Q: What are the target and the starting binder?

A: The target is a Suppressor of forked domain-containing protein from Mesangiospermae, possibly just one domain: MRSVQHISSAPGFLAMYERTRQYTLADELLDRMTKRFKTSCNIWLRCIQLALKQSKDLEYIKSIVKCALLSIPQSKRIKFLSQTAILEFKRGVPEEGRSRFELILRESPKRTDLWSVYLDQVIKHL

The binder is an antibody Fv, numbered sequentially along each chain: VH: EVQLVESGGGVVQPGRSLRLSCAASEFDLEFYNMHWVRQAPGKGLEWVALIDSDDDVKYYADSVKGRFTISRDNSKNTLYLQMNSLRAEDTAVYYCARMQDPDFSDFYDSDVWGQGTTVTVSS VL: EIVMTQSPAFMSATPGDKVNISCKASQDVGSYLNWYQQKPGEAAIFIIQEATKLQPGISPRFSGSGYGTDFTLTINNIESEDAAYYFCLQQHSYPLTFGGGTKVEIK

Computed backbone of the complex, before any changes:
Amino acid sequence: MRSVQHISSAPGFLAMYERTRQYTLADELLDRMTKRFKTSCNIWLRCIQLALKQSKDLEYIKSIVKCALLSIPQSKRIKFLSQTAILEFKRGVPEEGRSRFELILRESPKRTDLWSVYLDQVIKHL
Amino acid sequence: EVQLVESGGGVVQPGRSLRLSCAASEFDLEFYNMHWVRQAPGKGLEWVALIDSDDDVKYYADSVKGRFTISRDNSKNTLYLQMNSLRAEDTAVYYCARMQDPDFSDFYDSDVWGQGTTVTVSS
Amino acid sequence: EIVMTQSPAFMSATPGDKVNISCKASQDVGSYLNWYQQKPGEAAIFIIQEATKLQPGISPRFSGSGYGTDFTLTINNIESEDAAYYFCLQQHSYPLTFGGGTKVEIK
């Protein structure tokens, strides 16, 4: 399975299931993908995306984040957390995205790239 | 502002090597799929290579496979293209790009392309 | 490799015209088709994502349509500033491939 196409056949089926609102099939596919490709940040981000599109509650989103952080390597955590926050701003509860970015920036205060993204999200969604 | 700046182009003889660099500003290129695209004089655009954001999996156009290597140094926020066994057909302006990803469009405002660096392979 | 065929290769238009540029894929690419504009001596500008999604800052005179293998870029009320090369790009499968381009001139 190719990572650029995000698992060549699987991303195609996932997009089709999303477009046709077959969320049970999409969730089942993502469950298999996270078990096979546990260290993939991008697959866990798709889980967050789909959960937010289905308006899952905060505890559901938090459980996905917890599972992802237990599975992905340390080197991918800042990418995962910052992009989860972007998804929360755009599709979820924007205040959760703000809180998540503030925790990231507390640990990485010199990352001007992350500050720029954070401020842009705050301006656009809060 | 989000910016990509290429460097390292020049005039070289066939069979020689050249290494292109692309410095990223105001974003972490490690978080994104990064591409090289080239354009021969008077010709259209040709996609050359990709390094993916997840596991640094690399993909190449058939015309450069085995001769070119894409890489990045995340500590320097810099993308590279090592070009070996250069041919006259490799003469082009080379662009680095952060292209939109249709499955992750939420993370991209737009494509980001550099200004290009010119490689001329002349005997 | 997915071959992208653009037509016409060249066209000439009068200001105010409606212009259609065709892009055909050798295989089904779904909606993963982008359009770029390139003026002489300049870098390409991203204008349409995913067949139909107009990019911020791009004139609403531009629109895209199509799915699968047949795609069209439409320029309504064409203006002299629209004289450029237009390229499609498929993002469905690696290697990514561009169309050969369509040069649009304004009379």

Q: Where do they meet?

A: On a largely helical surface. The heavy-chain CDR-H1 lies near the target's Lys79, Arg111 and Asp113, CDR-H2 meets Ser40, Asn42 and Lys76, and CDR-H3 reaches Leu45, Arg46, Gln83, Ile86, Leu87 and Arg91. All structures and binding changes here are computed, not measured.

Q: True or false: heavy-chain F104W is predicted to cost binding.

A: True, a great deal. Phe104 rests against the target's His6, Asn42 and Arg46. Tryptophan trades His6 for Leu45, the binder shifts, and heavy-chain Phe107 loses its own hold on Leu45. The larger ring may crowd its neighbor.

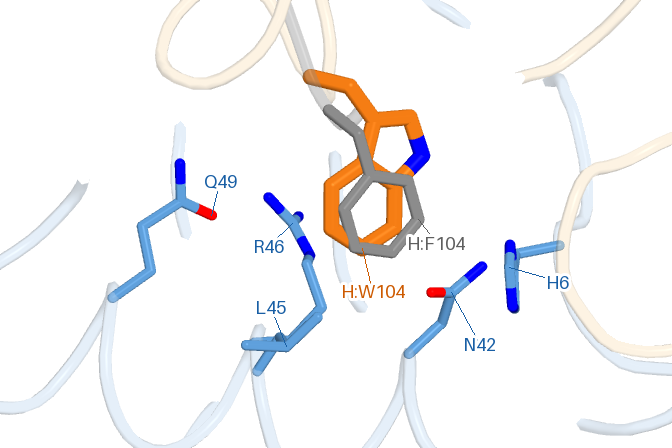
Heavy-chain F104W, old side chain gray and new orange, with target residues including His6, Asn42, Leu45 and Arg46 in blue. These views use one predicted model apiece and draw its polar contacts as dashes; the text follows the consensus of the predictions, so the two can differ.

Q: Do heavy-chain S53N and F104L with light-chain H92F give the target a stronger partner than the incumbent, the best design so far?

A: No, a weaker one is predicted. Asn53 keeps hydrogen bonds to the target's Asn42 and Lys79, Leu104 lets go of His6, and Phe92 makes a backbone hydrogen bond with Arg2. The binder shifts and gains contacts elsewhere, so the loss has no clear source.

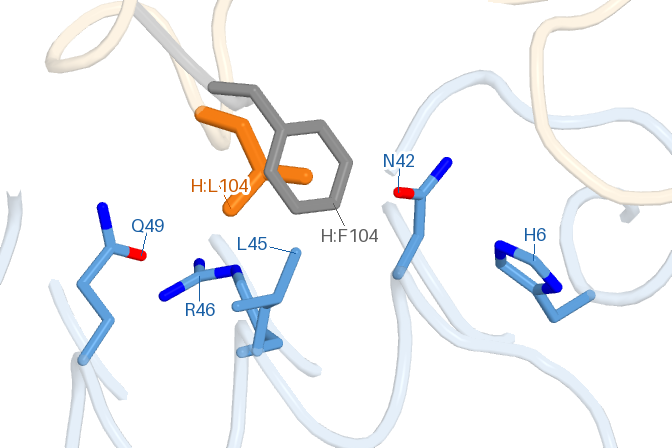
Heavy-chain F104L near the target's His6, Asn42 and Arg46.

Q: Are heavy-chain L50S, D52A and D54R likely to hurt the interaction?

A: Yes, badly, and no reliable complex is predicted. Of these CDR-H2 residues, only Asp54 has steady contacts, hydrogen-bonding to the target's Ser40, Cys41 and Asn42 and forming a salt bridge with Lys76. Arginine could repel that lysine, though the other replacements may contribute.

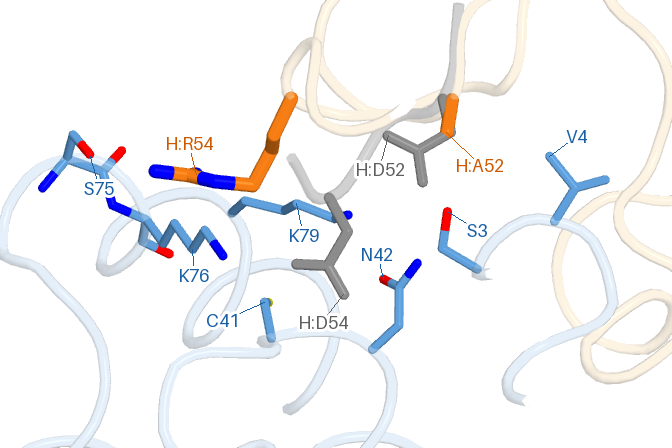
Heavy-chain D54R and D52A laid onto the earlier pose, near the target's Cys41, Asn42 and Lys76.

Q: Any binding penalty from heavy-chain F104I?

A: Yes, a large predicted penalty, with the binder's placement left uncertain. Isoleucine is hydrophobic like phenylalanine, but it branches next to the backbone, which may restrict the loop beside the target's Asn42 and Arg46.

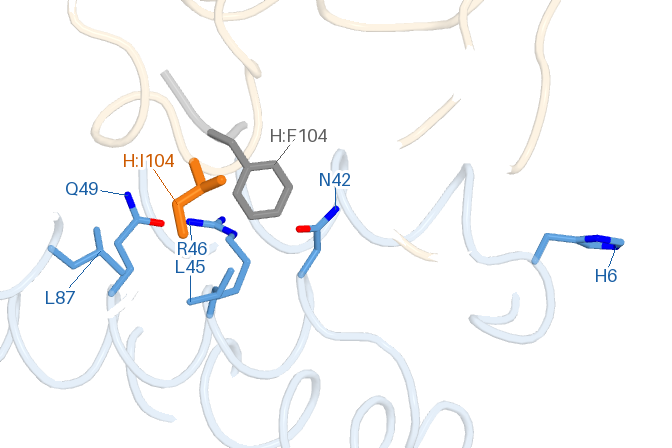
Heavy-chain F104I near the target's Asn42, Leu45 and Arg46.

Q: True or false: heavy-chain D101N, D103S and D109F would cost binding.

A: True, the predicted loss is large and no dependable pose emerges. Asp101 and Asp103 only graze the target, while Asp109 pairs with its Lys124 but sits near its Asp120. Stripping these charges from CDR-H3 may remove useful attraction or reshape the loop.

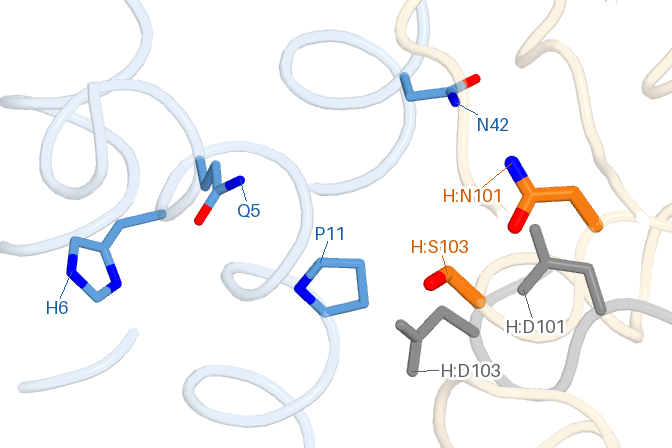
Heavy-chain D103S and D101N near the target's Gln5, His6 and Pro11.

Q: Do heavy-chain D52R, D54E and Y59D make a stronger partner?

A: No, a far weaker one is predicted, with no trustworthy placement. Glu54 keeps the charge but may overreach the hydrogen bonds around the target's Ser40. Arg52 reverses a nearby charge, and Asp59 removes a ring that lies against the target's Val4. Any could be responsible.

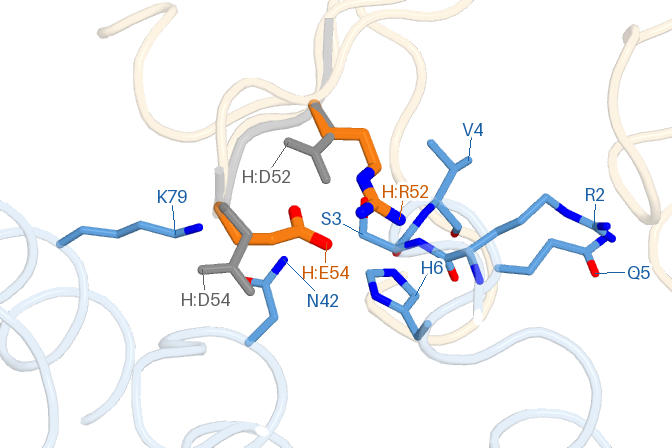
Heavy-chain D54E and D52R laid onto the earlier pose, near the target's Val4, Asn42 and Lys79.

Q: Is heavy-chain F31Y likely to hurt?

A: No, the predicted interaction stays about the same. The ring remains against the target's Lys79, losing Ile78 but gaining a hydrogen bond to Arg111, apparently an even trade. The starting design remains the incumbent.

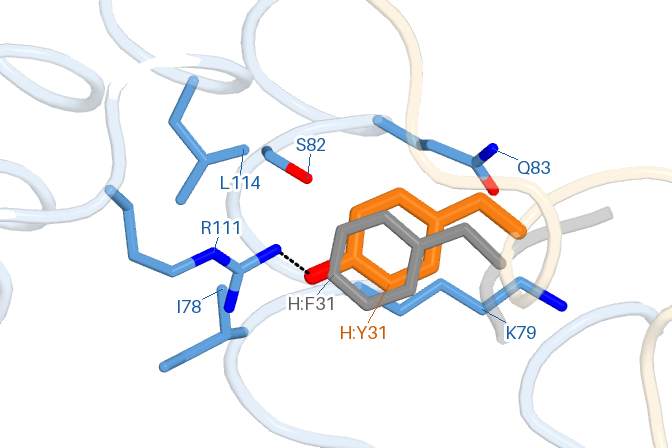
Heavy-chain F31Y near the target's Ile78, Lys79 and Arg111.

Q: Any penalty from heavy-chain D28S, S53N and F107L?

A: None; the prediction is a large bonus, and this mutant becomes the incumbent. Asp28 pairs with the target's Arg111 but sits near the like-charged Asp113. Ser28 hydrogen-bonds to Asp113 instead, and heavy-chain Glu30 takes over Arg111. Asn53 holds the target's Asn42 and Lys79, while Leu107 keeps Gln83, Ile86 and Leu87 but releases Leu45. As the binder shifts, heavy-chain Phe31 reaches the target's Ser82 and Gln83. Relieved repulsion is a plausible cause, but the credit belongs to the set.

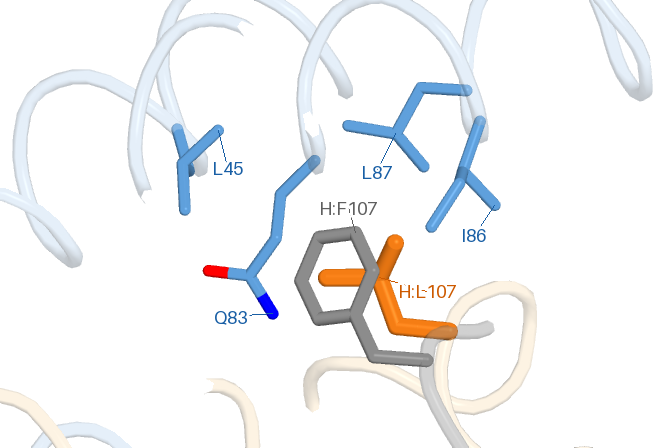
Heavy-chain F107L near the target's Leu45, Gln83, Ile86 and Leu87.

Q: True or false: heavy-chain V57K would cost binding.

A: False; predicted binding is about unchanged. Neither valine nor lysine makes steady target contact at this CDR-H2 position, which probably explains the indifference. The incumbent stays.

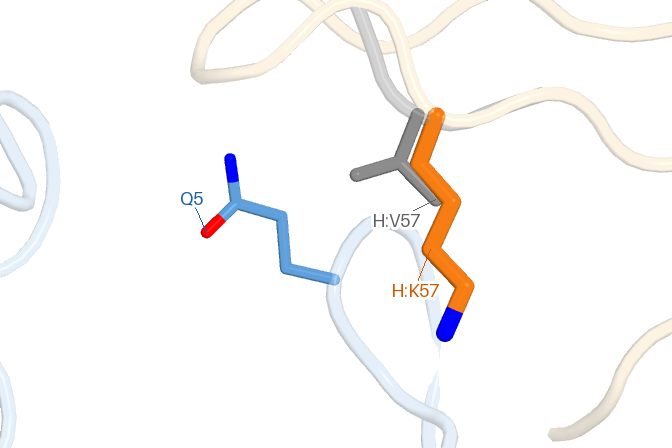
Heavy-chain V57K with the target's Gln5.

Q: Do heavy-chain S28T and D103G with light-chain Y94H make a stronger partner?

A: No, a weaker one is predicted. Thr28 preserves the hydrogen bond to the target's Asp113, and His94 gains contact with Ile7. Gly103 keeps a backbone hydrogen bond with the target's Gln49 but loses contact with Arg46. Removing an acid beside that arginine may be the cost, though it is not isolated.

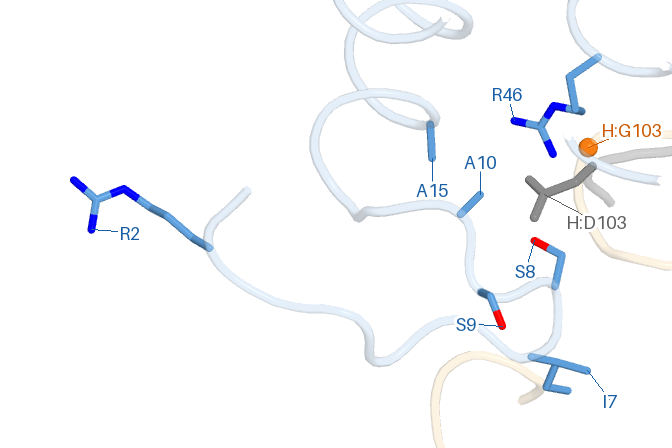
Heavy-chain D103G near the target's Arg2, Ala15 and Arg46.

Q: Is heavy-chain F104G likely to hurt?

A: No, it is predicted to help, giving a new incumbent. Phe104 lies against the target's Asn42, Leu45, Arg46 and Gln49, whereas glycine only brushes the surface. The binder resettles: heavy-chain Glu30 meets the target's Lys79, framework Asn77 meets Asp113, and Asp106 gains a backbone hydrogen bond with Gln49, although some other contacts go. Since isoleucine is also smaller than phenylalanine and fares poorly, glycine's backbone freedom may matter as well as its size.

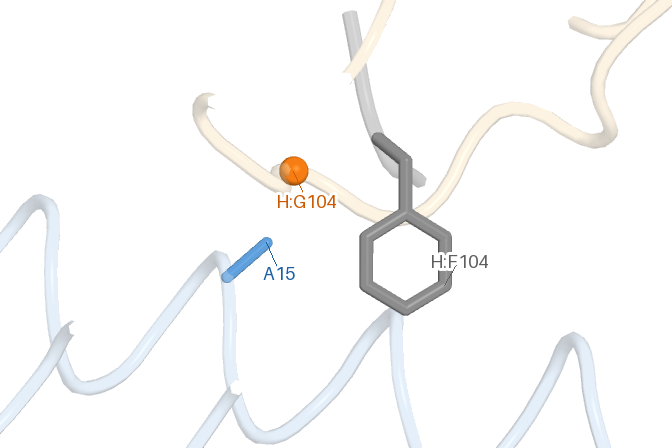
Heavy-chain F104G, with the old binder laid onto the new pose, near the target's Ala15.

Q: Any penalty from heavy-chain D55G and S105D with light-chain Y94Q?

A: Yes, a large predicted one, and the complex cannot be modelled with confidence. Gly55 removes a salt bridge to the target's Lys76, Gln94 removes a ring now touching Val4, and Asp105 adds charge to an already acidic loop. Their effects cannot be separated.

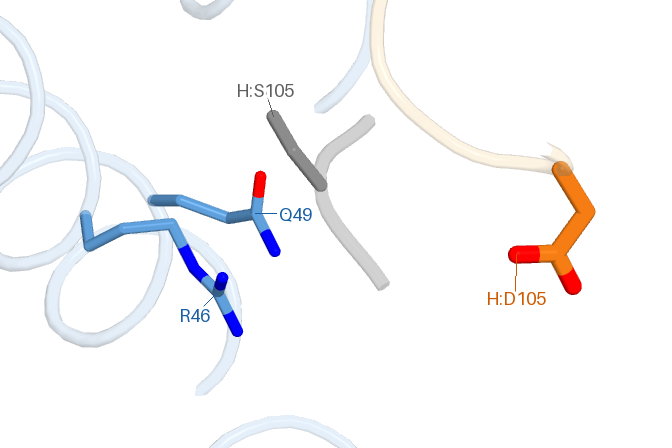
Heavy-chain S105D laid onto the earlier pose, near the target's Arg46 and Gln49.

Q: True or false: heavy-chain F31Y, N53Y and S105P would cost binding.

A: True, heavily, in the prediction. Tyr31 bonds to the target's Arg111 but gives up Ser82, Ile86 and Val117. Tyr53 keeps hydrogen bonds to Asn42 and Lys79, and Pro105 gains Leu45, Arg46 and Leu87. The binder shifts, so bulk at 53 or stiffness at 105 may disturb the fit. F31Y alone is neutral, but only in the earlier setting.

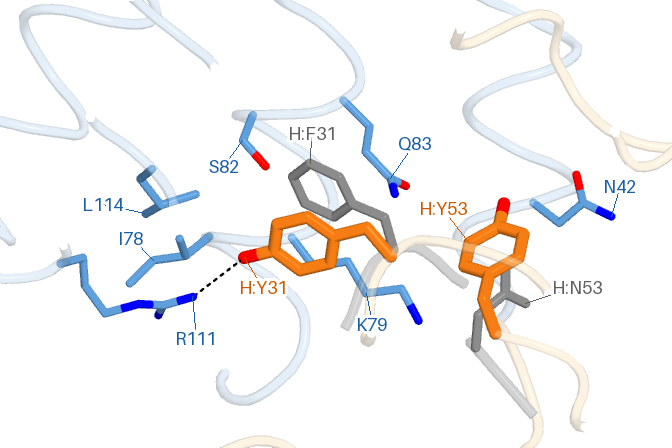
Heavy-chain F31Y and N53Y near the target's Asn42, Lys79, Gln83 and Arg111.

Q: Does heavy-chain S28N make a stronger partner?

A: No, a far weaker one is predicted. Asparagine still hydrogen-bonds to the target's Asp113, but the binder moves. Heavy-chain Glu30 loses the target's Lys79, Phe31 loses Val117, and Asp54 loses its bond to the Asn42 backbone. A longer side chain may keep the same partner only by displacing the rest.

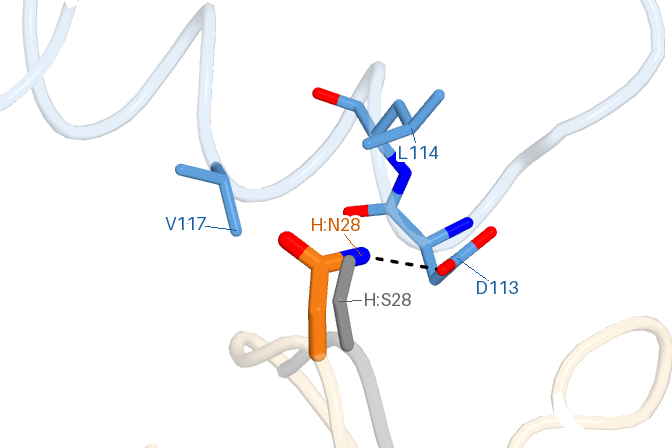
Heavy-chain S28N near the target's Asp113, Leu114 and Val117.

Q: Are heavy-chain D106H and L107H with light-chain H92Q likely to hurt?

A: Yes, a loss is predicted. Both histidines hydrogen-bond to the target's Gln83, but the Asp106 salt bridge with Arg91 disappears, as does the Leu107 contact with Leu45, Ile86 and Leu87. Gln92 hardly reaches the target. The new bonds seem a poor exchange for charge pairing and hydrophobic burial.

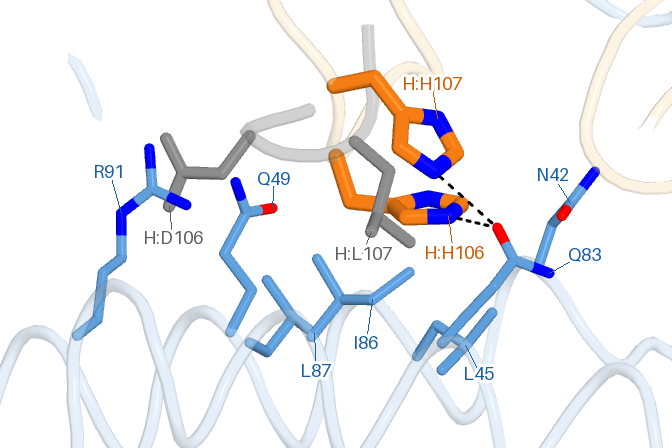
Heavy-chain D106H and L107H near the target's Gln83, Ile86, Leu87 and Arg91.

Q: Any penalty from heavy-chain S28D, G104F and S105R?

A: Yes, a large predicted penalty. Asp28 regains the target's Arg111 but again sits near Asp113, Phe104 returns to Asn42, Leu45, Arg46 and Gln49, and Arg105 finds no steady partner. Heavy-chain Phe31 loses the target's Ser82 and Gln83. Undoing earlier replacements probably contributes, but so may the arginine.

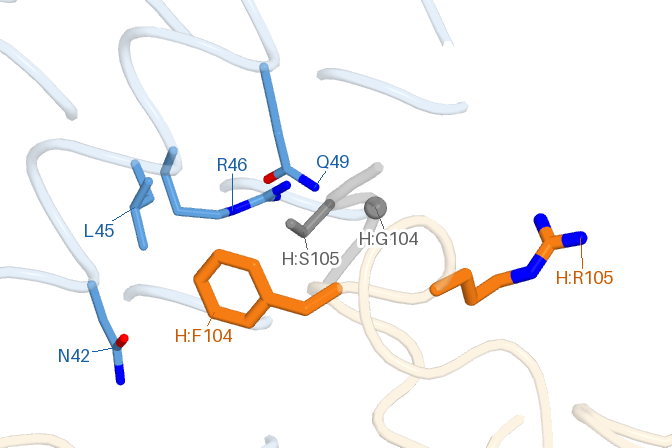
Heavy-chain G104F and S105R, with the old binder laid onto the new pose, near the target's Asn42, Leu45, Arg46 and Gln49.

Q: True or false: heavy-chain N53W would cost binding.

A: True, the predicted loss is large, with no convincing bound arrangement. Asn53 hydrogen-bonds to the target's Asn42 and makes a backbone hydrogen bond with Lys79. Tryptophan is probably too bulky for that space.

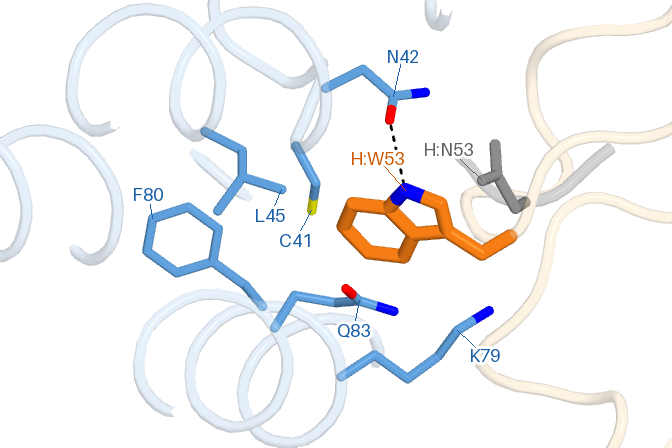
Heavy-chain N53W near the target's Asn42, Lys79 and Gln83.

Q: Which design is best overall?

A: The mutant carrying heavy-chain D28S, S53N, F104G and F107L, predicted to bind far better than the start, with a confidently modelled interface: VH: EVQLVESGGGVVQPGRSLRLSCAASEFSLEFYNMHWVRQAPGKGLEWVALIDNDDDVKYYADSVKGRFTISRDNSKNTLYLQMNSLRAEDTAVYYCARMQDPDGSDLYDSDVWGQGTTVTVSS VL: EIVMTQSPAFMSATPGDKVNISCKASQDVGSYLNWYQQKPGEAAIFIIQEATKLQPGISPRFSGSGYGTDFTLTINNIESEDAAYYFCLQQHSYPLTFGGGTKVEIK

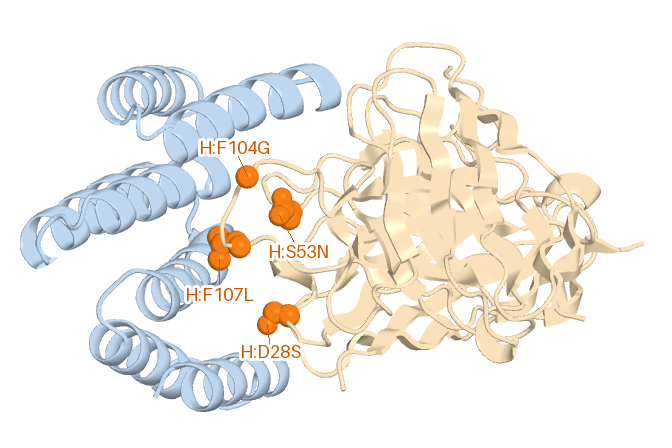
The final complex, target pale blue and binder pale orange, with side chains that differ from the start as orange spheres.

Q: What does this target want from a binder?

A: The predictions favor an interface carried by the heavy-chain loops. Acidic residues meet the target's positive charges: Glu30 with Arg111, Asp54 and Asp55 with Lys76, and Asp106 with Arg91. Heavy-chain Phe31 and Leu107 supply hydrophobic contact, the former around the target's Ile86, Leu114 and Val117, the latter on Leu45, Ile86 and Leu87.

They also favor a small, neutral serine at heavy-chain 28 facing the target's Asp113, a compact polar residue at 53 beside Asn42, and glycine at 104. They disfavor asparagine at 28, tryptophan at 53, and tryptophan or isoleucine at 104. Removing the interface acids or making 107 polar also looks risky, though that evidence comes from combined replacements. Added contacts alone are a poor guide, since a replacement can move the whole binder.